The target is a barstar (barnase inhibitor) domain-containing protein from Lactiplantibacillus.

Target sequence: MKKNTISYVDKVELVSLKERLNDLNYFVVTIPGKKICTFRQYLNFMGKKFKMPDYAGFAAYSDWMTDLSWIPNQKIAVIINEYGRFMNKKPKLKSLIMDSFEDDILPFWEKDVVQFMVGGKPRIFEVYIVK

Starting antibody Fv, numbered sequentially along each chain: VH: EVQLVESGGGLVQPGGSLRLSCAASGFTSSNDYIHWVRQSPGKGLEWVARIDLNNGKTRYADSVKGRFTISADTSKNTAYLQMNSLRAEDTAIYYCSRTGGRGNGFFAYWGQGTLVTVSS VL: DIQMTQSPILLSASVGDRVTITCRASQDILDQLAWYQQRTNGSPRLLIYSASNLQSGVPSRFSGSRSGTDFTLTISSLQPEDEADYYCQQYFTVVSTFGAGTKVEIK

Folding the sequences together gives this model.
Amino acid sequence: MKKNTISYVDKVELVSLKERLNDLNYFVVTIPGKKICTFRQYLNFMGKKFKMPDYAGFAAYSDWMTDLSWIPNQKIAVIINEYGRFMNKKPKLKSLIMDSFEDDILPFWEKDVVQFMVGGKPRIFEVYIVK
Amino acid sequence: EVQLVESGGGLVQPGGSLRLSCAASGFTSSNDYIHWVRQSPGKGLEWVARIDLNNGKTRYADSVKGRFTISADTSKNTAYLQMNSLRAEDTAIYYCSRTGGRGNGFFAYWGQGTLVTVSS
Amino acid sequence: DIQMTQSPILLSASVGDRVTITCRASQDILDQLAWYQQRTNGSPRLLIYSASNLQSGVPSRFSGSRSGTDFTLTISSLQPEDEADYYCQQYFTVVSTFGAGTKVEIK
């Protein structure tokens, strides 16, 4: 399969998944889902891990996630640990984050980047959900 | 001293085309966007499109997607809005605007606007 | 799209009055809200960003506040030059949306 997707992974598979991603030179960000309770915490965490110039709001986050010019890796993975705990008291905002991956970020790197960014090239971008 | 100047507005028939220009001066960085925002009696203020001056990435409002194309010539500090298949509801004053920095979604700088009238 | 419900539509007040204008967002937008002033025949002018931060060059009688999804623009002592239309803008998402506006008149 050649498309960027959100996939579910069991805890027992997590170690082998991380080893595979490392061996294949993925840029990997692991979200500690039980520690991310608010949207501000999410933006701060992702801004720091993706080395974004700024991350004051969701629009800035969205723009940087579809730029990533300072990250040379052709392959990117986001792993969300403890997904049931991840923003579990903010379900509408949790859905906004996941919809952003499904409808904006993943399709952008799969195909849209060629049309909408000068000199843009597709990247592999995968999201893994772990309970 | 920063300045934005729109031009290219006018009267056009439905189905017609116009090209708007936004000349920017006094900006020293491509680390920003140029936006088009329009204002009409029927819909008030409405964001239309933007272009990232750094990487050329574009975004459009659903109401204009497929009909309008935003572009920029960074060597001339000028952005353009090509408007095709114009409709009566596109009648508005068109402003170009900049946010004053990437990551900011508010419009710190506005031009004087250029009027587009779509009428038979 | 995120709906911005702005009230009142029209506000008539005297010079020196304290004036408040409100916007309510249809969902949580954090502090990602701006306020604009537009005088007759003028372009919009940024007053407040991030809900409460005063833009450079804007008089200190203007202030903004947030309570959940309710946002308020306050003019502490209305001046004649404050007669204008006022708009809020959410910029939480890339598809930005504006309130319908509040006309402030001096009586």
């Amino acid at each position: 399969m050649k498309k960027n997707t959100i996939s579910y992974v069991d805890k027992v598979e997590l170690v082998s998944l991380k080893e595979r991603l490392n061996d294949l030179n993925y840029f990997v960000v692991t979200i500690p889902g039980k520690k991310i309770c608010t949207f501000r915490q999410y933006l701060n965490f992702m801004g720091k891990k993706f080395k974004m110039p700024d991350y004051a709001g969701f629009a800035a986050y969205s723009d940087w996630m579809t730029d990533l010019s300072w990250i040379p890796n052709q392959k990117i993975a986001v792993i969300i640990n403890e997904y049931g705990r991840f923003m579990n008291k903010k379900p509408k905002l949790k859905s906004l984050i996941m919809d952003s991956f499904e409808d904006d970020i993943l399709p952008f790197w799969e195909k849209d980047v060629v049309q909408f960014m000068v000199g843009g090239k597709p990247r592999i971008f995968e999201v893994y959900i772990v309970k | 001293e920063v300045q934005l100047v729109e031009s290219g507005g006018g009267l056009v028939q439905p189905g017609g085309s116009l090209r708007l220009s936004c000349a920017a001066s006094g900006f020293t960085s491509s680390n920003d966007y140029i936006h088009w925002v329009r204002q009409s009696p029927g819909k008030g203020l409405e964001w239309v499109a933007r272009i990232d001056l750094n990487n050329g990435k574009t975004r459009y409002a659903d109401s204009v997607k497929g009909r309008f194309t935003i572009s920029a010539d960074t060597s001339k500090n000028t952005a353009y809005l090509q408007m095709n298949s114009l409709r009566a509801e596109d009648t508005a004053i068109y402003y170009c605007s900049r946010t004053g920095g990437r990551g900011n979604g508010f419009f710190a700088y506005w031009g004087q606007g250029t009027l587009v009238t779509v009428s038979s | 799209d995120i709906q911005m419900t702005q009230s009142p539509i029209l506000l008539s007040a005297s010079v020196g009055d304290r004036v408040t204008i409100t916007c309510r967002a249809s969902q949580d937008i954090l502090d990602q809200l701006a306020w604009y002033q537009q005088r007759t025949n003028g372009s919009p002018r940024l007053l407040i960003y991030s809900a409460s931060n005063l833009q450079s060059g804007v008089p200190s009688r203007f202030s903004g506040s947030r309570s959940g999804t309710d946002f308020t623009l306050t003019i502490s002592s209305l001046q004649p030059e404050d007669e204008a239309d006022y708009y809020c803008q959410q910029y939480f998402t890339v598809v930005s949306t504006f309130g319908a506006g509040t006309k402030v008149e001096i009586k």

All structures here are computer models, and their binding effects are predicted rather than measured.

## Step 1: Heavy-chain 57, 101 and 105

If we swap heavy-chain lysine 57 to asparagine, glycine 101 to arginine and glycine 105 to arginine, does the binder hold on differently? Yes, it is predicted to hold much better, and this becomes the parent sequence.

Neither glycine had a steady contact. Arg101 now packs on target Trp64 and forms a salt bridge with Asp67, while Arg105 packs on target Ala60 and pairs with Asp63. Asn57 rests on target Met117, giving up the lysine's contacts with Asp63, Thr66 and Phe108. Heavy-chain Arg59 gains bonds to target Ser62, Asp63 and Thr66, though heavy-chain Asn55 loses Met117 and Val118. Positive charge plausibly suits this acidic helix, but no single substitution can take the credit.

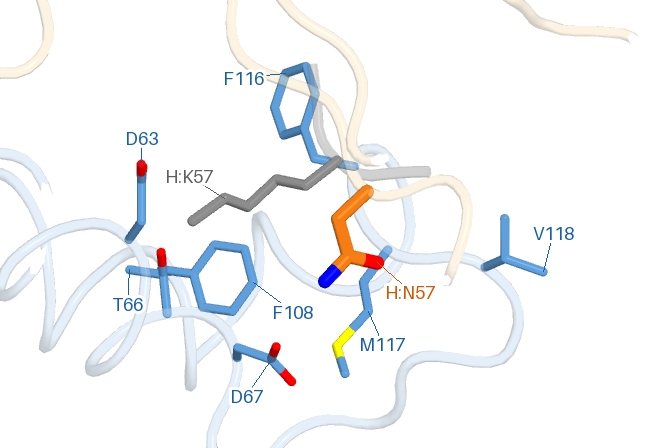
Heavy-chain lysine 57 to asparagine near target Asp63, Thr66 and Met117, with the old side chain gray, the new one orange and the target blue. Dashes in these pictures mark polar contacts in a single prediction; the discussion ignores those that don't recur across predictions.

## Step 2: Heavy-chain 56, 59 and 104

Is changing heavy-chain glycine 56 to phenylalanine, arginine 59 to asparagine and asparagine 104 to isoleucine a gain, a loss or neutral? A large predicted loss, so the parent sequence stays.

Arg59 hydrogen-bonded to target Ser62 and Thr66 and formed salt bridges with Asp63 and Asp104. The shorter, neutral asparagine keeps none of these, a likely cause. Phe56 packs on target Val118, but Ile104 finds no steady partner.

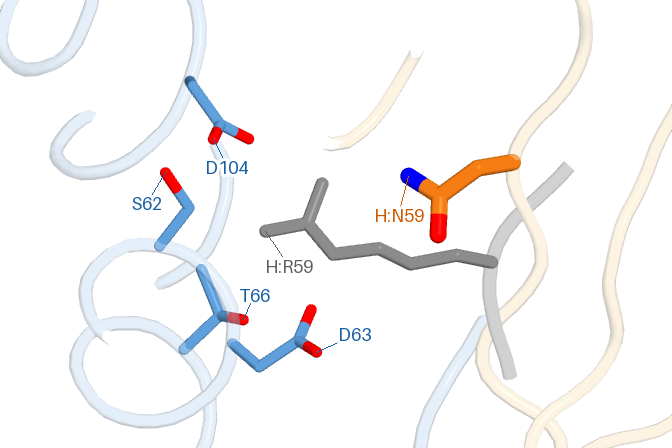
Heavy-chain arginine 59 to asparagine, with target Ser62, Asp63, Thr66 and Asp104.

## Step 3: Heavy-chain 50, 59 and 101

With heavy-chain arginine 50 to tyrosine, arginine 59 to proline and arginine 101 to leucine, is the complex more or less stable? Much less stable, by prediction, and we keep the parent sequence.

The variant cannot be placed reliably on the target. In the parent sequence, Arg50 and Arg59 pair with target Asp63, and Arg101 with Asp67, so losing these charges probably matters.

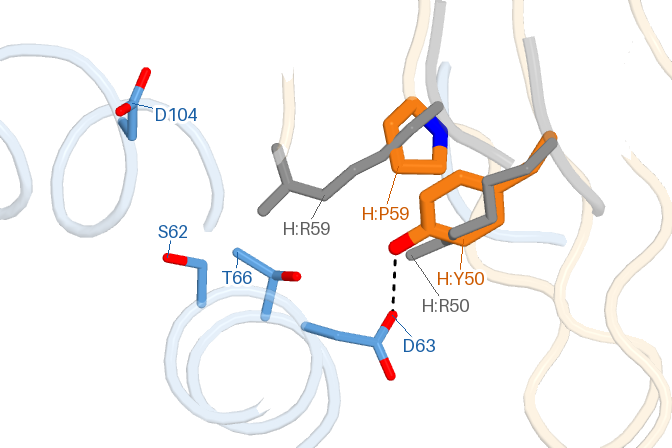
Heavy-chain arginine 59 to proline and arginine 50 to tyrosine, near target Asp63 and Asp104.

## Step 4: Three loops

What happens if we take heavy-chain tyrosine 33 to tryptophan and glycine 103 to tyrosine, with light-chain leucine 30 to phenylalanine? Predicted binding weakens, and none is kept.

Tyr33 packed on target Asp63, which the bulkier tryptophan only grazes. The Gly103 backbone hydrogen bond to target Asp54 disappears, perhaps because the loop needs glycine's flexibility. Phe30 keeps the leucine's contact with target Phe39 and adds Leu93, which light-chain Asp28 lets go.

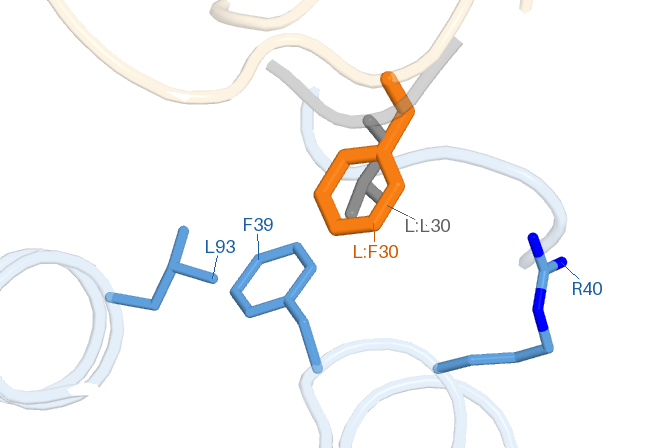
Light-chain leucine 30 to phenylalanine, with target Phe39, Arg40 and Leu93.

## Step 5: Heavy-chain 33, 57 and 59

Does the grip change with heavy-chain tyrosine 33 to tryptophan, asparagine 57 to isoleucine and arginine 59 to histidine? Yes, the predicted grip is far weaker, and the parent sequence stands.

No dependable arrangement emerges. Tyr33 and Asn57 lay against target Asp63 and Met117, respectively. Histidine is short and mostly uncharged, so it probably cannot replace Arg59's salt bridges.

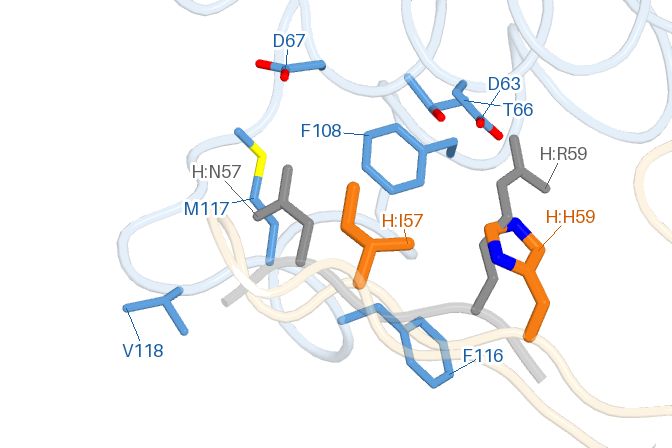
Heavy-chain asparagine 57 to isoleucine and arginine 59 to histidine, near target Asp63, Thr66 and Met117.

## Step 6: Heavy-chain 58, 102 and 103

How should we label heavy-chain threonine 58 to aspartate, arginine 102 to histidine and glycine 103 to methionine? As a large loss in predicted binding, not carried forward.

Thr58 hydrogen-bonded to the backbone of target Phe116, whereas Asp58 only packs against that residue. His102 touches target Pro53 and Trp64 but lacks the arginine's hydrogen bond to Pro53. Met103 loses the glycine's bond to target Asp54. New backbone bonds from heavy-chain Asn55 and Asn57 apparently do not compensate.

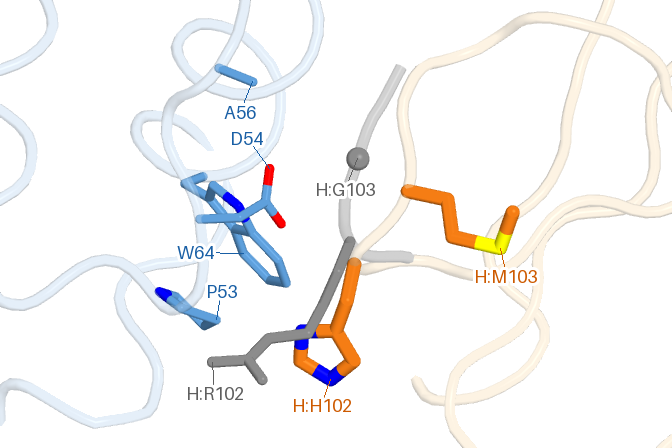
Heavy-chain arginine 102 to histidine and glycine 103 to methionine, with target Pro53, Asp54 and Trp64.

## Step 7: Heavy-chain 50, 52 and 101

Would heavy-chain arginine 50 to phenylalanine, aspartate 52 to arginine and arginine 101 to aspartate raise or lower stability? They lower predicted stability sharply, so the parent sequence remains.

Arg52 replaces a like-charge encounter with target Asp67 with a salt bridge. However, Phe50 cannot pair with target Asp63, Asp101 loses Trp64 and Asp67, and heavy-chain Arg59 lets go of Asp63. The repair seems outweighed by the lost pairings.

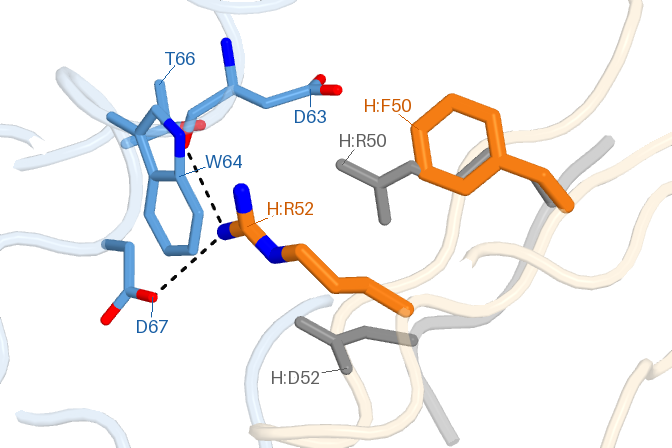
Heavy-chain aspartate 52 to arginine and arginine 50 to phenylalanine, with target Asp63, Trp64 and Asp67.

## Step 8: Heavy-chain 59, light-chain 32

What becomes of binding with heavy-chain arginine 59 to histidine and light-chain glutamine 32 to arginine? It is predicted to get much weaker, and both are dropped.

The modelled placement is uncertain. Arg59's links to target Asp63 and Asp104 are again at stake. Gln32 lay near target Arg40, so an arginine there might also be repelled.

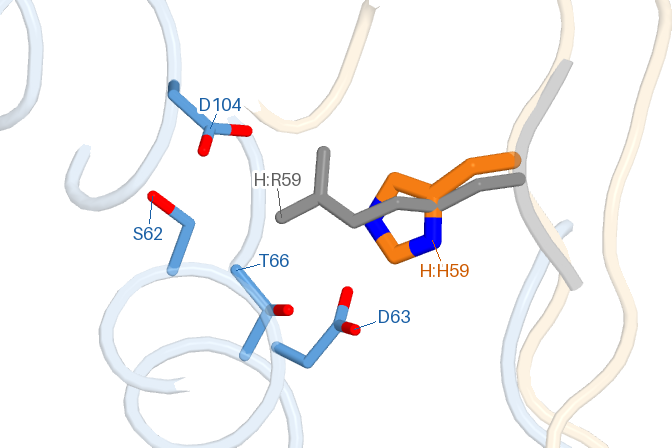
Heavy-chain arginine 59 to histidine, overlaid on the parent sequence's pose beside target Asp63 and Asp104.

## Step 9: Light-chain 28, 92 and 93

If we swap light-chain aspartate 28 to tyrosine, phenylalanine 92 to aspartate and threonine 93 to serine, is the hold any different? Yes, it is predicted to be far poorer, leaving the parent sequence in place.

No trustworthy pose results. Asp28 touched target Leu93, and Thr93 touched target Phe58. Phe92 nestled among target Phe39, Phe58, Leu93 and Leu96, a greasy patch where burying a charged aspartate is probably costly.

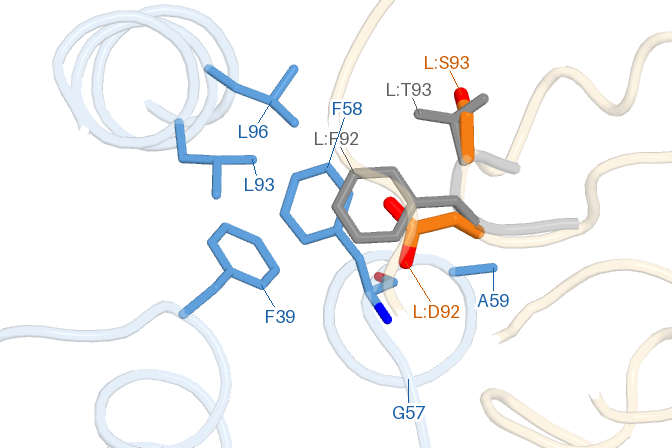
Light-chain phenylalanine 92 to aspartate and threonine 93 to serine, overlaid on the parent sequence's pose near target Phe39, Phe58 and Leu96.

## Step 10: Heavy-chain 32, light-chain 30 and 93

Do heavy-chain aspartate 32 to alanine, light-chain leucine 30 to phenylalanine and light-chain threonine 93 to serine make a gain or a loss? A predicted gain, and all three enter the parent sequence.

Phe30 spans target Phe39 and Leu93, where leucine reached only Phe39. Ser93 gives up the threonine's packing on target Phe58. Position 32 has no steady contact either way, though removing its negative charge may suit an acidic target. Phe30 also appeared in step 4, so its own contribution is unsettled.

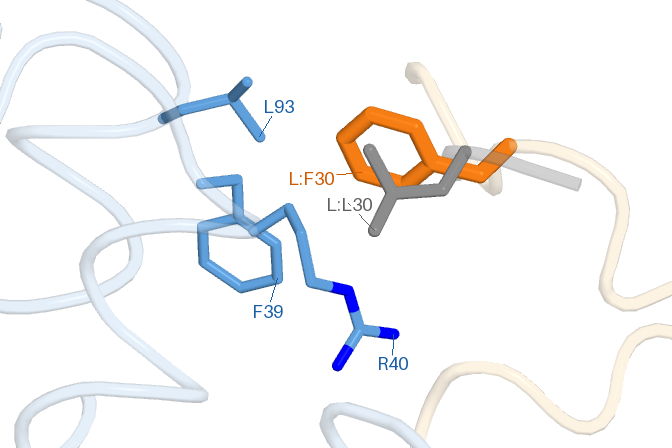
Light-chain leucine 30 to phenylalanine beside target Phe39, Arg40 and Leu93.

## Step 11: Heavy-chain 59, 104 and 105

Is the complex more or less stable with heavy-chain arginine 59 to glutamine, asparagine 104 to glutamate and arginine 105 to valine? It is computed to be far less stable, and the parent sequence is unchanged.

The model finds no convincing fit. Both arginines paired with target Asp63, and their replacements are neutral. Glu104 adds negative charge where asparagine merely brushed target Ala56, probably worsening the mismatch.

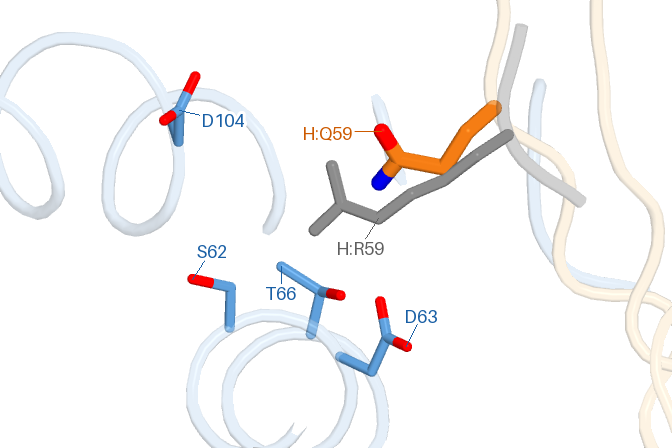
Heavy-chain arginine 59 to glutamine, with target Ser62, Asp63, Thr66 and Asp104.

## Step 12: Heavy-chain 52, light-chain 30 and 92

What follows from heavy-chain aspartate 52 to glutamate, with light-chain phenylalanine 30 to leucine and phenylalanine 92 to tyrosine? Predicted binding falls steeply, and none is retained.

With no reliable pose, the reasons are tentative. Glutamate keeps a negative charge near target Asp67, leucine previously missed target Leu93, and tyrosine brings a polar hydroxyl toward target Phe39, Phe58 and Leu96.

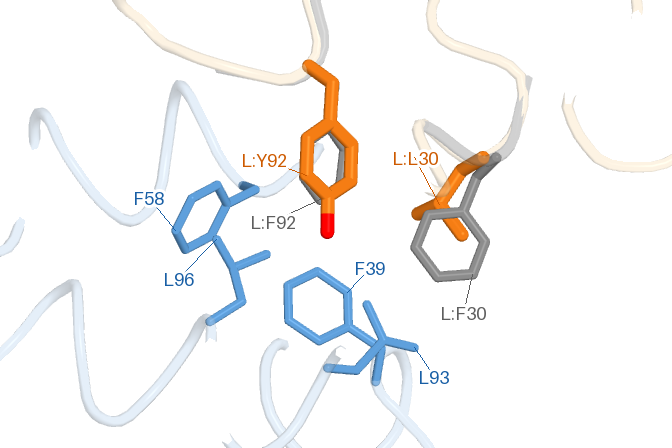
Light-chain phenylalanine 92 to tyrosine and phenylalanine 30 to leucine, overlaid on the parent sequence's pose near target Phe39, Phe58 and Leu93.

## Step 13: Heavy-chain 58, 59 and 101

Does the binder hold differently with heavy-chain threonine 58 to valine, arginine 59 to leucine and arginine 101 to histidine? Yes, its predicted hold is much looser, so we stay with the parent sequence.

Its position on the target is unresolved. Valine lacks the hydroxyl that Thr58 can offer target Phe116's backbone, and neither leucine nor histidine is likely to preserve the salt bridges to target Asp63, Asp104 and Asp67.

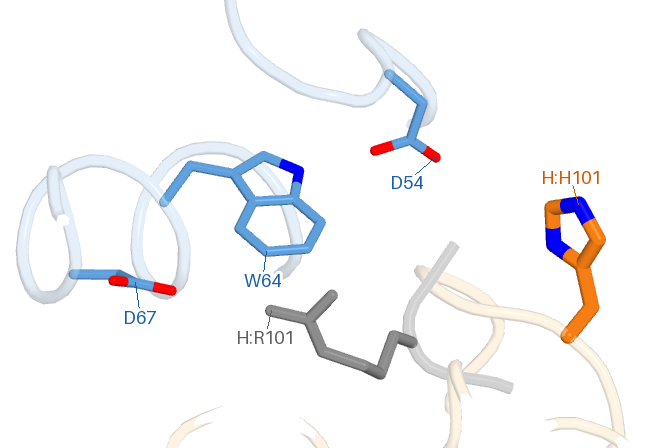
Heavy-chain arginine 101 to histidine, overlaid on the parent sequence's pose beside target Asp54, Trp64 and Asp67.

## Step 14: Heavy-chain 57 and 105, light-chain 91

Is it gain, loss or neutral for heavy-chain asparagine 57 to methionine and arginine 105 to tyrosine, with light-chain tyrosine 91 to valine? A large predicted loss, and the variant is set aside.

No clear binding arrangement appears. Asn57 rested on target Met117, and Tyr91 only skimmed Ala59. Losing the salt bridge from Arg105 to target Asp63 is a plausible cause.

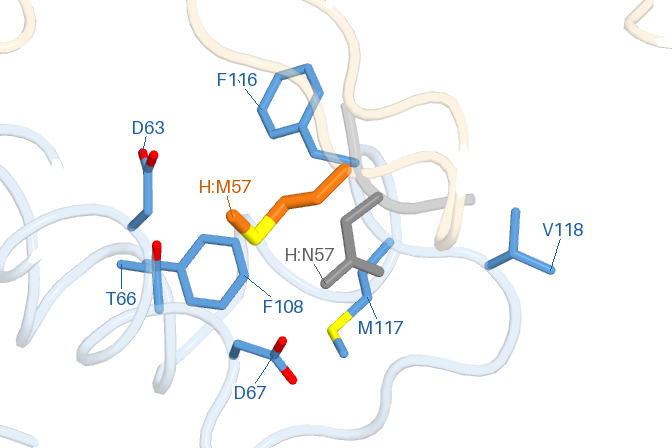
Heavy-chain asparagine 57 to methionine near target Thr66, Phe116 and Met117.

## Step 15: Heavy-chain 56 and 102, light-chain 30

How stable is the complex with heavy-chain glycine 56 to arginine and arginine 102 to aspartate, plus light-chain phenylalanine 30 to tyrosine? Far less stable in the prediction, so the parent sequence continues.

Arg56 gains packing on target Val118. Asp102 loses the arginine's packing on target Pro53 and Asp54, and may be repelled by the latter. Tyr30 keeps target Phe39 but misses Leu93.

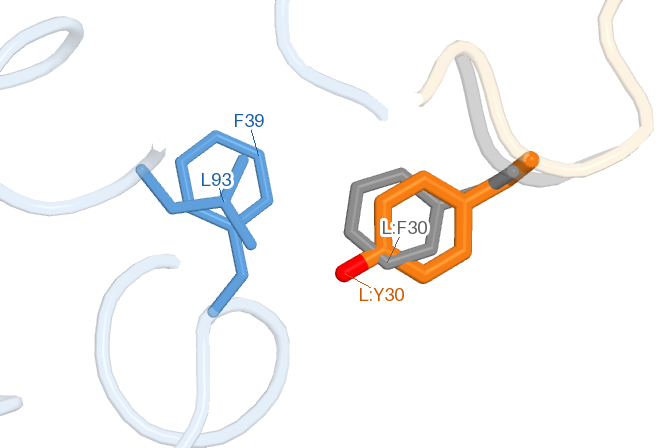
Light-chain phenylalanine 30 to tyrosine, with target Phe39 and Leu93.

## Step 16: Heavy-chain 102, light-chain 53

What happens with heavy-chain arginine 102 to leucine and light-chain asparagine 53 to threonine? Predicted binding improves, and both join the parent sequence.

Leu102 packs on target Pro53 and Asp54 as the arginine did, suggesting that this site needs no positive charge. Position 53 has no steady contact before or after. The contacts alone do not explain the gain.

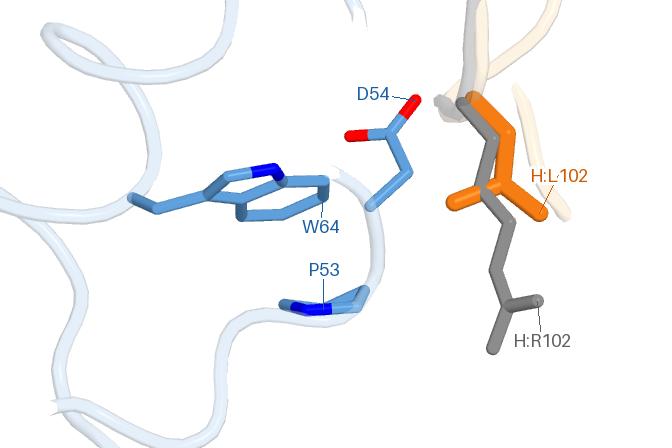
Heavy-chain arginine 102 to leucine, with target Pro53, Asp54 and Trp64.

## Step 17: Heavy-chain 59 and 105, light-chain 91

If we swap heavy-chain arginine 59 to histidine and arginine 105 to lysine, with light-chain tyrosine 91 to arginine, does the hold change? Yes, it is predicted to weaken greatly, and the parent sequence is kept.

The pose is again unreliable. Lysine preserves the charge that paired with target Asp63, but histidine probably forfeits Arg59's network. Arg91 also adds charge near the nonpolar target Ala59, so lysine cannot be judged separately.

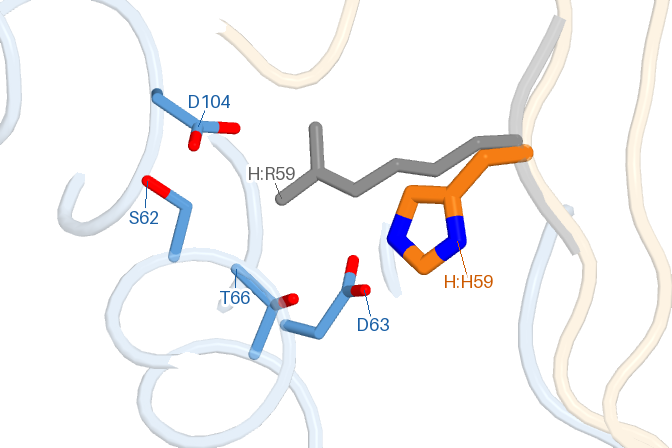
Heavy-chain arginine 59 to histidine, overlaid on the parent sequence's pose with target Ser62, Asp63, Thr66 and Asp104.

## What this target wants

The best design combines steps 1, 10 and 16. It has a confidently modelled interface and is predicted to bind far better than the start.

Final sequence: VH: EVQLVESGGGLVQPGGSLRLSCAASGFTSSNAYIHWVRQSPGKGLEWVARIDLNNGNTRYADSVKGRFTISADTSKNTAYLQMNSLRAEDTAIYYCSRTGRLGNRFFAYWGQGTLVTVSS VL: DIQMTQSPILLSASVGDRVTITCRASQDIFDQLAWYQQRTNGSPRLLIYSASTLQSGVPSRFSGSRSGTDFTLTISSLQPEDEADYYCQQYFSVVSTFGAGTKVEIK

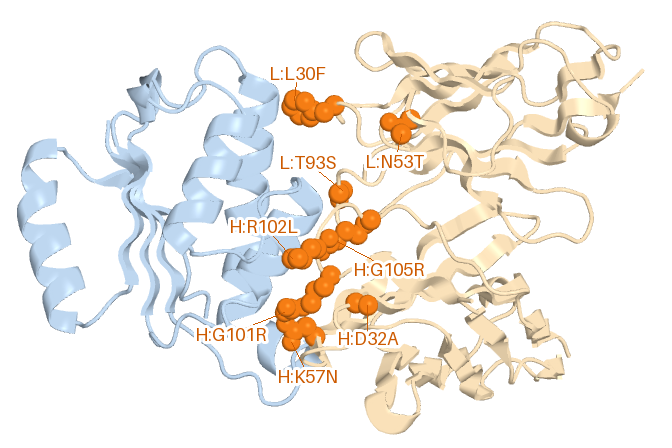
The final complex, with the target pale blue, the binder pale orange and side chains that differ from the start as orange spheres.

The predictions favor arginines at heavy-chain 50, 59, 101 and 105, facing target Asp63, Asp67 and Asp104. Every variant replacing one of them fares far worse, though always alongside other substitutions. Around them, the models favor heavy-chain Tyr33 against target Asp63, Asn57 against Met117, Thr58 bonded to Phe116, and Leu102 and Gly103 against the Pro53 and Asp54 loop.

On the light chain, the predictions favor phenylalanines at 30 and 92, covering target Phe39, Phe58, Leu93 and Leu96. They argue against putting charge or hydroxyls on that nonpolar patch, adding acidic residues near the target's aspartates, or placing a bulky side chain at heavy-chain 103.